# Substitutions in a minibinder against a Streptomyces NucA/NucB domain protein

The target is a NucA/NucB deoxyribonuclease domain-containing protein from Streptomyces.

Target sequence: YSPGSVSYASAVYRCDNYYGSTRASRSGCAIPEAPTGVSMVGLARIDEGIRNLRSRGGHYGDPNGGKPLHWMINKTQEGRNRAAVCPRTAPADMRRAGRTSCDEYPFASTYEGGTVLPAAQREITWVKVNENKAQGGRITAWRGQMHVMDHDPFYVIA

Starting binder sequence: MKLIYKVTVNDKSIIIEINVDEEGKLEEIKEEIEKYLEMSTKNLLVGIIKNPKVKVELLKEEEEQ

The two are predicted to dock like this:
Amino acid sequence: YSPGSVSYASAVYRCDNYYGSTRASRSGCAIPEAPTGVSMVGLARIDEGIRNLRSRGGHYGDPNGGKPLHWMINKTQEGRNRAAVCPRTAPADMRRAGRTSCDEYPFASTYEGGTVLPAAQREITWVKVNENKAQGGRITAWRGQMHVMDHDPFYVIA
Amino acid sequence: MKLIYKVTVNDKSIIIEINVDEEGKLEEIKEEIEKYLEMSTKNLLVGIIKNPKVKVELLKEEEEQ
Repeated sequence: YSPGSVSYASAVYRCDNYYGSTRASRSGCAIPEAPTGVSMVGLARIDEGIRNLRSRGGHYGDPNGGKPLHWMINKTQEGRNRAAVCPRTAPADMRRAGRTSCDEYPFASTYEGGTVLPAAQREITWVKVNENKAQGGRITAWRGQMHVMDHDPFYVIA
Repeated sequence: MKLIYKVTVNDKSIIIEINVDEEGKLEEIKEEIEKYLEMSTKNLLVGIIKNPKVKVELLKEEEEQ
């Protein structure tokens, strides 16, 4: 964030009908070139994982100088992305802490998910199941609010 | 049509030009864009600015071919 900078942007107001399989998929309008962000602030292990990645040079999804992520609606590819990076079973120390759910970043539901990016630009974090459910809920509500569709760019606040 | 908005957060502003290709209900579209820009801006500020004062102003309408 640069004090005194003058920003001028040009964007298109896009209206469409989307009949996807989720509650967040419905008709609406968006301004994709005025990118929006979904917050993981306060989701303890999830935002820690993202911040740790960013502290070591990860920049995808970072609104501070990074490249945006792009939502991807293909559920089959989402499954492949997740399987490529998330082991089925958490390490023993994570299981003892009740952190049995694998959270990947960038999200499997993005064009940057899976192994598309170099390992230095991605991470996984073991979290409690309820924390991952809370993340899913935030994403669902935000996609509905901002009408985020396939290929739409966005950032992750952590 | 081009709608020119000013988005202000705590005394700092940007100018954004929104290209609208729809006919009719222009006043409704102006309000929808204002709301969208306010929410998009607030979403980016979560955890950075507590209760940010976000103001969205329509400055100008321009005809285009």

All structures and changes in binding described here are computational predictions, not laboratory measurements.

## 1. I15T/Y36F

Ile15, on the binder's second strand, pairs its backbone with target Ser7 and Ala9 and rests against Tyr8. Tyr36, on the binder's helix, contacts target Ala30, Ile31 and Met146 and hydrogen-bonds to the Ile31 backbone. The I15T/Y36F variant is predicted to bind far worse than its parent, the starting design, and is dropped. No reliable binding mode emerges, so the cost of the missing tyrosine hydroxyl cannot be separated from that of a smaller, more polar strand residue.

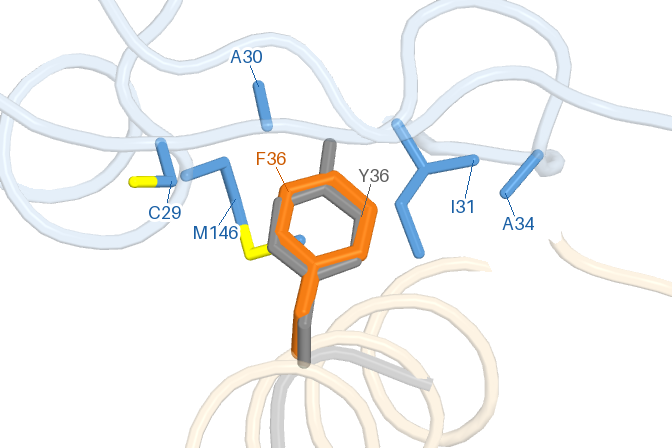
Y36F beside target Ala30, Ile31 and Met146, with the old side chain gray, the new one orange and target residues blue. These views use one predicted model apiece and draw its polar contacts as dashes; the discussion ignores those that don't recur across predictions.

## 2. I4S/I18L

Binder Ile4, on the first strand, only grazes target Tyr8, while Ile18, on the second, lies against target Tyr13 and Ile31. With I4S/I18L, predicted binding gets worse, and the parent stays. Ser4 makes no lasting contact, Leu18 exchanges target Tyr13 for Ala11, and neighbouring strand contacts disappear. Both substitutions remove β-branched residues, which suit strands, so either may unsettle the binder's sheet.

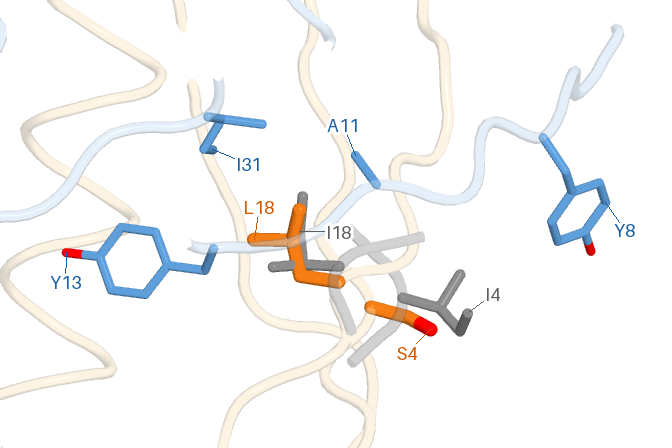
I18L and I4S with target Tyr8, Ala11, Tyr13 and Ile31.

## 3. E17D/M39L

Glu17 on the binder's second strand hydrogen-bonds to target Tyr8, touches Ser10 and pairs with Ala9 and Ala11. Met39 on the helix contacts target Gln145 and Met146. For E17D/M39L, the modelled interface binds about as well as before, and the parent is retained. Leu39 preserves both contacts, whereas Asp17 keeps only the backbone bond to target Ala11, and binder Ile15 loses its pairing. The contacts do not explain why these losses cost so little.

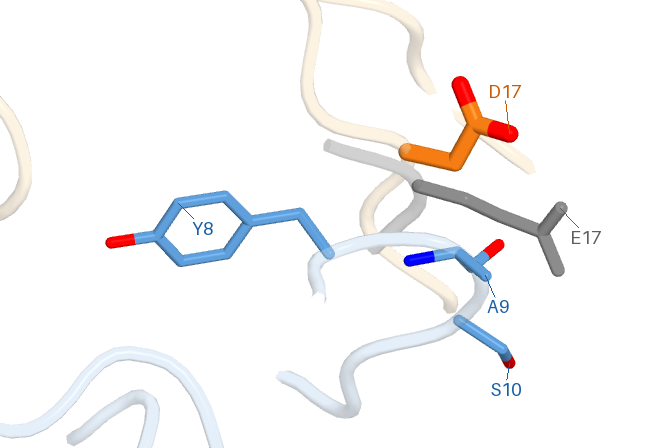
E17D with target Tyr8, Ala9 and Ser10.

## 4. N19E/Y36Q

Asn19, late in the binder's second strand, pairs with target Ala11 and Tyr13, hydrogen-bonds to Ser10 and touches Val12. Binder Tyr36 covers target Ala30, Ile31 and Met146. In terms of binding, N19E/Y36Q is expected to be far inferior to the parent and is set aside. The binder cannot be placed with confidence. Glutamine plausibly suits the nonpolar patch poorly, although the new charge at position 19 may contribute.

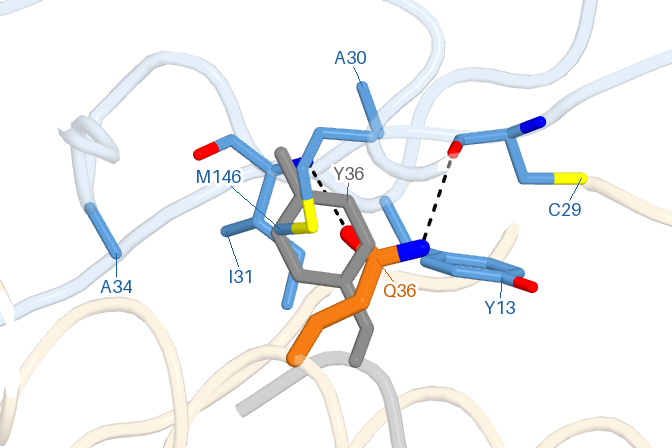
Y36Q with target Tyr13, Ala30, Ile31 and Met146.

## 5. N19P/N43K

This variant replaces the binder's strand-pairing Asn19 together with helix residue Asn43, which hydrogen-bonds to target Thr36 and Gln145. The prediction for N19P/N43K is severely impaired binding, and neither substitution is kept. No dependable complex forms in the model. Proline lacks the amide hydrogen used in strand pairing, which makes it a likely cause, but Lys43 is not tested alone.

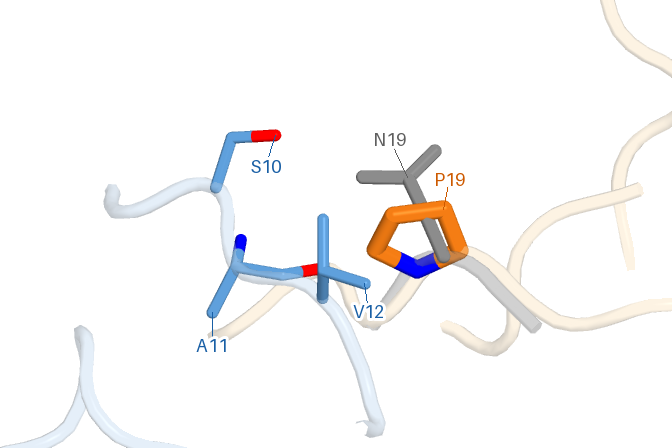
N19P, overlaid on the parent's pose, with target Ser10, Ala11 and Val12.

## 6. I16Y/E34G

Ile16 on the binder's second strand touches target Ala9, while Glu34 on its helix has no persistent partner on the target. The I16Y/E34G variant is predicted to bind better and becomes the parent. Tyr16 reaches target Ala34 as well as Ala9. Binder Val20, Ile33 and Ser40 gain packing against target Tyr13, Ile31 and Thr36, respectively, although some hydrogen bonds are lost. The larger ring may fill space beside the paired strands, but Gly34 could also let the helix settle differently.

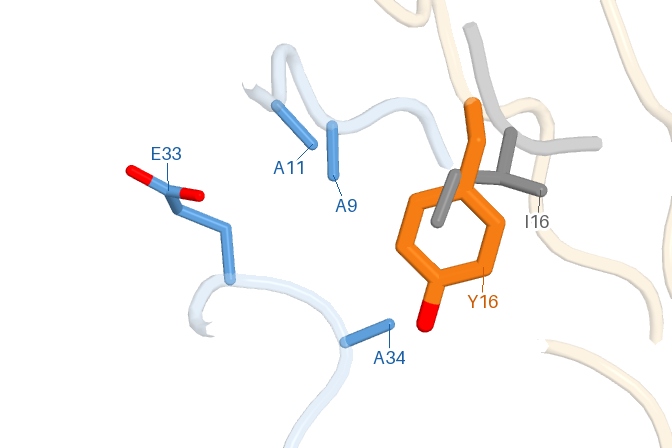
I16Y with target Ala9, Ala11, Glu33 and Ala34.

## 7. I14K/S40F

Binder Ile14, on the second strand, brushes target Ser7 and Ala9, and helix residue Ser40 sits against target Thr36. With I14K/S40F, computed binding gets much worse, so the parent stands. Lys14 hydrogen-bonds to the backbone of target Ser2, and Phe40 contacts target Ala34, Pro35, Thr36 and Met146. However, the binder shifts and loses part of its strand pairing. A bulky ring at position 40 may wedge the helix outward, gaining local contacts at the expense of overall fit.

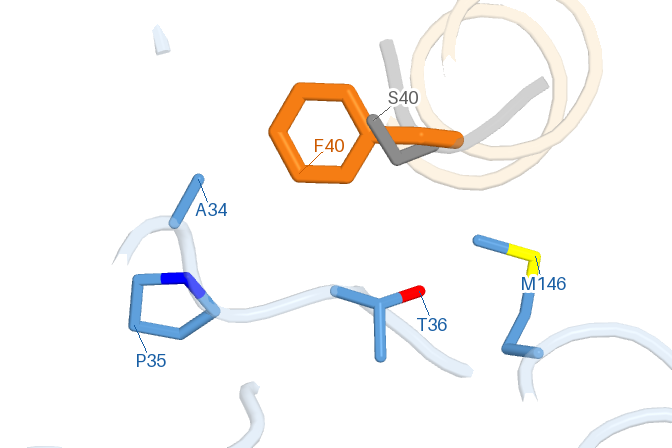
S40F with target Ala34, Pro35, Thr36 and Met146.

## 8. E17K/E22F

In this parent, binder Glu17 meets target Ala9 and Ala11 through its backbone alone, and loop residue Glu22 touches target Cys15. For E17K/E22F, the interface is predicted to bind much as before, and the parent is unchanged. Lys17 keeps the pairing, while Phe22 finds no stable contact. The charge reversal is probably tolerated because position 17 contributes mainly through its backbone.

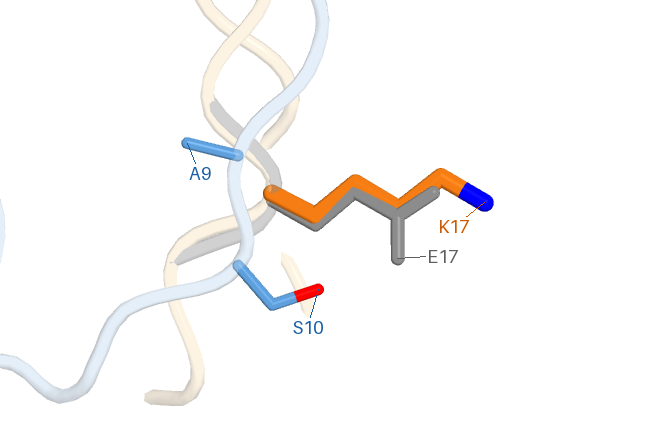
E17K with target Ala9 and Ser10.

## 9. Y16R/V20W

On the binder's second strand, Tyr16 lies against target Ala9 and Ala34, and Val20 against target Tyr13. In predicted binding, Y16R/V20W is far inferior to the parent and is discarded. Its position on the target is uncertain. Arginine would bring charge to a pair of alanines, and tryptophan could crowd target Tyr13, so either might be responsible.

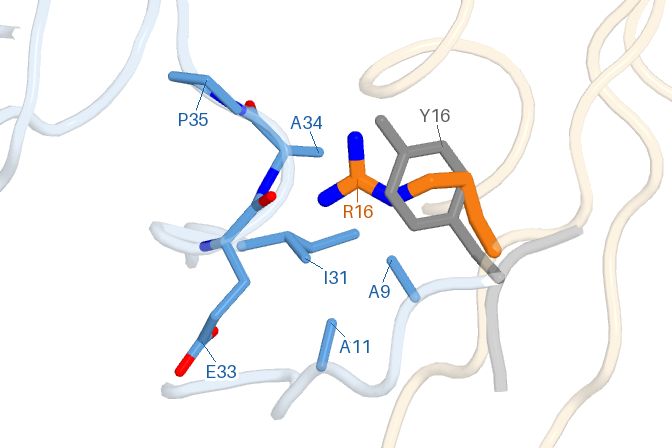
Y16R, overlaid on the parent's pose, with target Ala9, Glu33 and Ala34.

## 10. E22L/Y36S

Binder Glu22 touches target Cys15, and binder Tyr36 spans target Ala30, Ile31 and Met146. Modelling of E22L/Y36S indicates greatly impaired binding, and the parent remains. Leu22 contacts target Tyr13 and Cys15, but Ser36 scarcely reaches target Ile31, and binder Val20, Ile33 and Leu44 each lose packing. Serine probably leaves a gap beneath the helix that the added loop contact cannot offset.

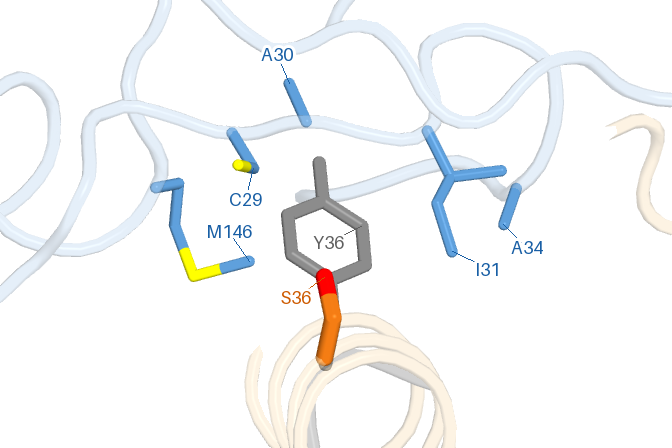
Y36S with target Ala30, Ile31 and Met146.

## 11. N19Q/Y36E

Binder Asn19, bonded to target Ser10, Ala11 and Tyr13, is lengthened, while binder Tyr36 gives way to an acid over the target's Ile31 patch. The N19Q/Y36E variant is predicted to bind far worse and is dropped. It adopts no well-defined placement. Burying a carboxylate against nonpolar side chains is costly and seems the likelier cause, though Gln19 cannot be excluded.

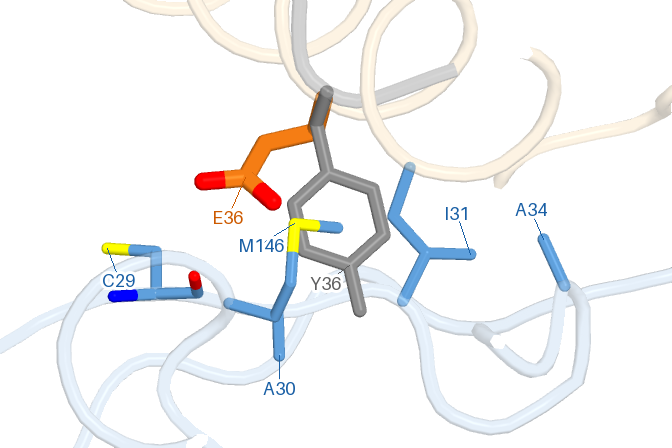
Y36E with target Ala30, Ile31 and Met146.

## 12. I14V/Y36L

Binder Ile14 lightly touches target Ser7 and Ala9, while binder Tyr36 both covers the Ile31 patch and hydrogen-bonds to its backbone. With I14V/Y36L, predicted binding stays about where it was, and the parent is kept. Val14 remains peripheral, and Leu36 packs against target Tyr13, Ala30 and Ile31, with binder Glu22 and Glu32 adding contacts nearby. The tyrosine hydrogen bond therefore appears dispensable when other packing compensates, so its loss alone may not explain I15T/Y36F.

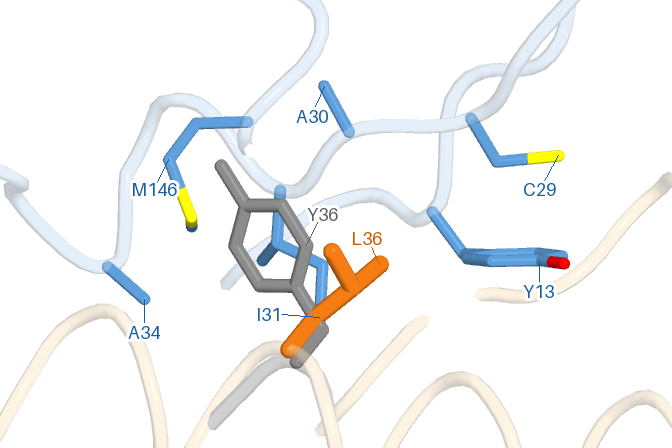
Y36L with target Tyr13, Ala30, Ile31 and Met146.

## 13. Y36M/V46F

Binder Tyr36, on the Ile31 patch, is replaced along with Val46, a loop residue touching target Ser39. For Y36M/V46F, the modelled interface binds worse, and the variant is not carried forward. Met36 contacts target Tyr13, Ala30 and Ile31, while Phe46 moves onto target Val41 and Ile157. Since methionine has the same partners as the tolerated leucine, the loss may reflect its greater flexibility or the added bulk at position 46.

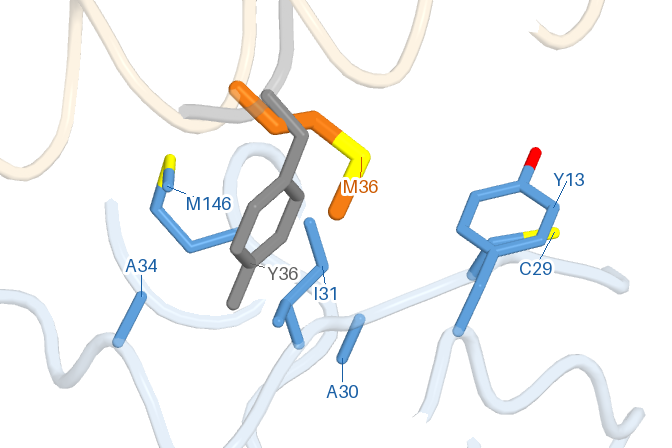
Y36M with target Tyr13, Ala30, Ile31 and Met146.

## 14. N19L/M39E

Binder Asn19 hydrogen-bonds to target Ser10 and pairs with Ala11 and Tyr13, while binder Met39 leans on target Gln145 and Met146. In terms of binding, N19L/M39E is expected to be roughly on par with the parent, which stays. Leu19 retains the backbone pairing, and Glu39 hydrogen-bonds to target Gln145 while still touching Met146. The asparagine side chain thus seems inessential, unless the new bond masks its loss.

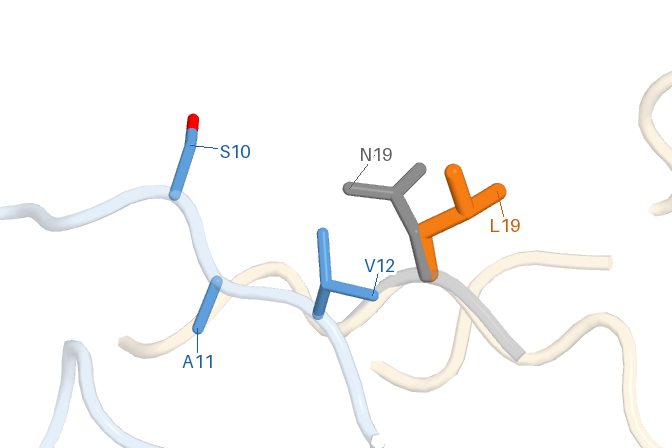
N19L with target Ser10, Ala11 and Val12.

## 15. I29W/N43R

Toward opposite ends of the binder's helix, Ile29 contacts target Tyr13 and Asn43 hydrogen-bonds to target Thr36. The prediction for I29W/N43R is strongly impaired binding, and the parent is retained. Trp29 touches target Tyr13 and Cys15, and Arg43 reaches target Trp142, Gln145 and Met146. Meanwhile, binder Val20, Glu22 and Ile33 lose contacts, suggesting that one or both large side chains displace existing packing.

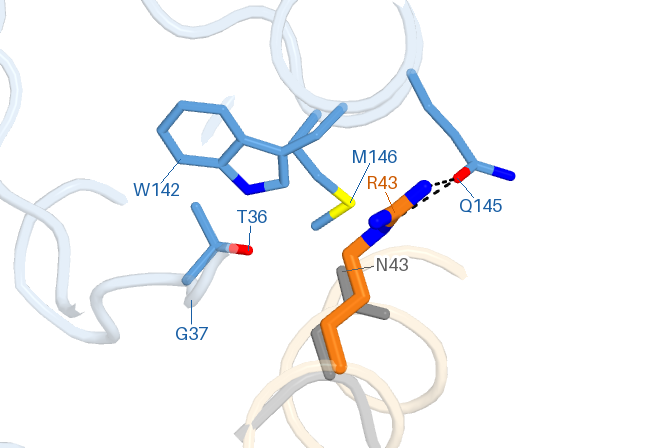
N43R with target Thr36, Trp142, Gln145 and Met146.

## 16. N19K/L44I

Binder Asn19 bonds to target Ser10, Ala11 and Tyr13, and Leu44, late in the helix, contacts target Pro35, Thr36 and Tyr155. The N19K/L44I variant is predicted to bind better and becomes the parent. Lys19 keeps only the backbone pairing, while Ile44 holds leucine's contacts and adds target Pro63. Isoleucine's branching may fit this surface more closely, although a contribution from lysine cannot be separated out.

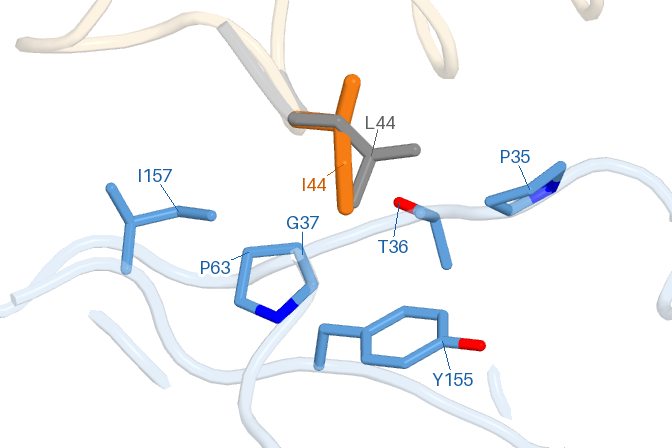
L44I with target Pro35, Thr36, Pro63 and Tyr155.

## 17. E17Y/Y36E

In the new parent, binder Glu17 hydrogen-bonds to target Tyr8 besides pairing with Ala9 and Ala11, and binder Tyr36 still covers the Ile31 patch. With E17Y/Y36E, computed binding gets far worse, and both substitutions are rejected. No trustworthy arrangement is found. Glu36 has now given this result with different accompanying substitutions, which strengthens the inference that the patch disfavors an acid.

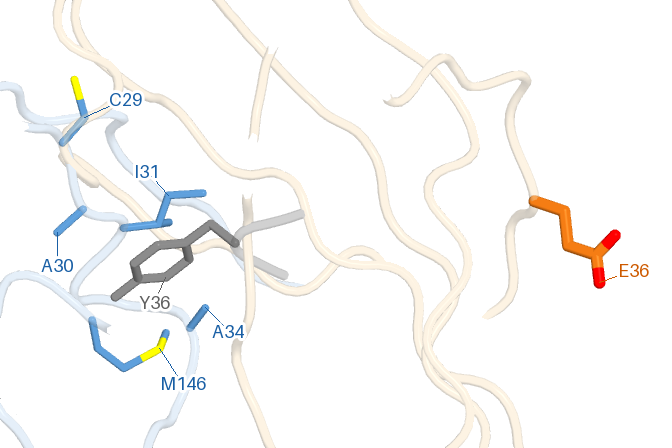
Y36E, overlaid on the parent's pose, with target Ala30, Ile31 and Met146.

## 18. Y16I/M39E

Binder Tyr16, which contacts target Ala9 and Ala34, reverts to isoleucine, and Met39, against target Gln145 and Met146, becomes glutamate. For Y16I/M39E, the interface is predicted to bind far worse, so the parent stands. Ile16 reaches only target Ala9, and Glu39 only target Met146. The packing that binder Val20 and Ile33 gained in variant 6 disappears, even though Gly34 remains. Because M39E was tolerated in variant 14, losing the tyrosine is the likelier cause, although Glu39 here lacks its earlier hydrogen bond.

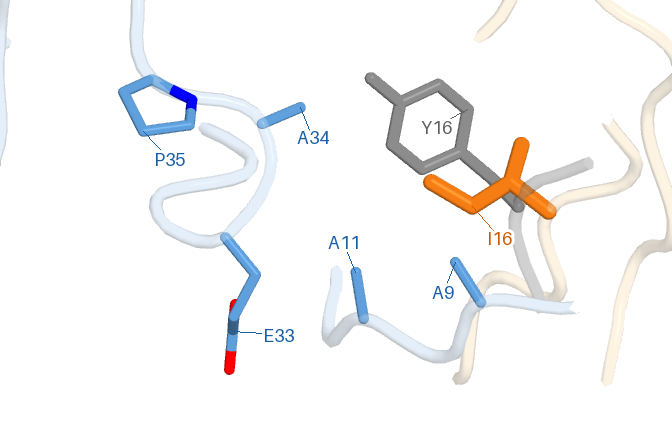
Y16I with target Ala9, Ala11 and Ala34.

## The resulting design and the target's preferences

The best design comes from variant 16 and carries I16Y/N19K/E34G/L44I. It is predicted to bind far better than the starting design, with a confidently modelled interface.

Final binder sequence: MKLIYKVTVNDKSIIYEIKVDEEGKLEEIKEEIGKYLEMSTKNILVGIIKNPKVKVELLKEEEEQ

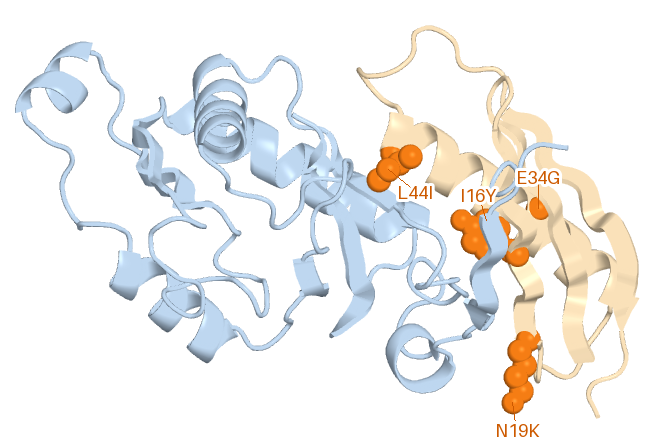
The final complex, with the target pale blue, the binder pale orange and side chains that differ from the start as orange spheres.

The predictions favor a binder strand whose residues 13, 15, 17 and 19 pair through their backbones with the target from Ser7 to Tyr13. Side-chain identity appears flexible at position 17 (glutamate, aspartate or lysine) and position 19 (asparagine, leucine or lysine), but proline is best avoided. Along this strand, the favored packing uses Ile15 against target Val6 and Tyr8, a large aromatic Tyr16 across target Ala9 and Ala34, and β-branched Ile18 and Val20 against target Tyr13.

On the binder's helix, they favor nonpolar Ile29, Ile33 and Leu37 around target Tyr13 and Ile31. Position 36 appears to need substantial hydrophobic coverage of target Ala30 and Ile31. Tyrosine or leucine serves, whereas variants with serine, glutamine or glutamate fare far worse, and even those with phenylalanine or methionine lose ground, possibly through their accompanying substitutions. Position 39 is more permissive, and Ile44 suits the surface formed by target Pro35, Thr36, Pro63 and Tyr155.

The predictions discourage much larger side chains at binder positions 20, 29, 40, 43 and perhaps 46, although each was tested only as part of a pair. Overall, they favor side chains that extend the packing while leaving the paired strand and the helix in place.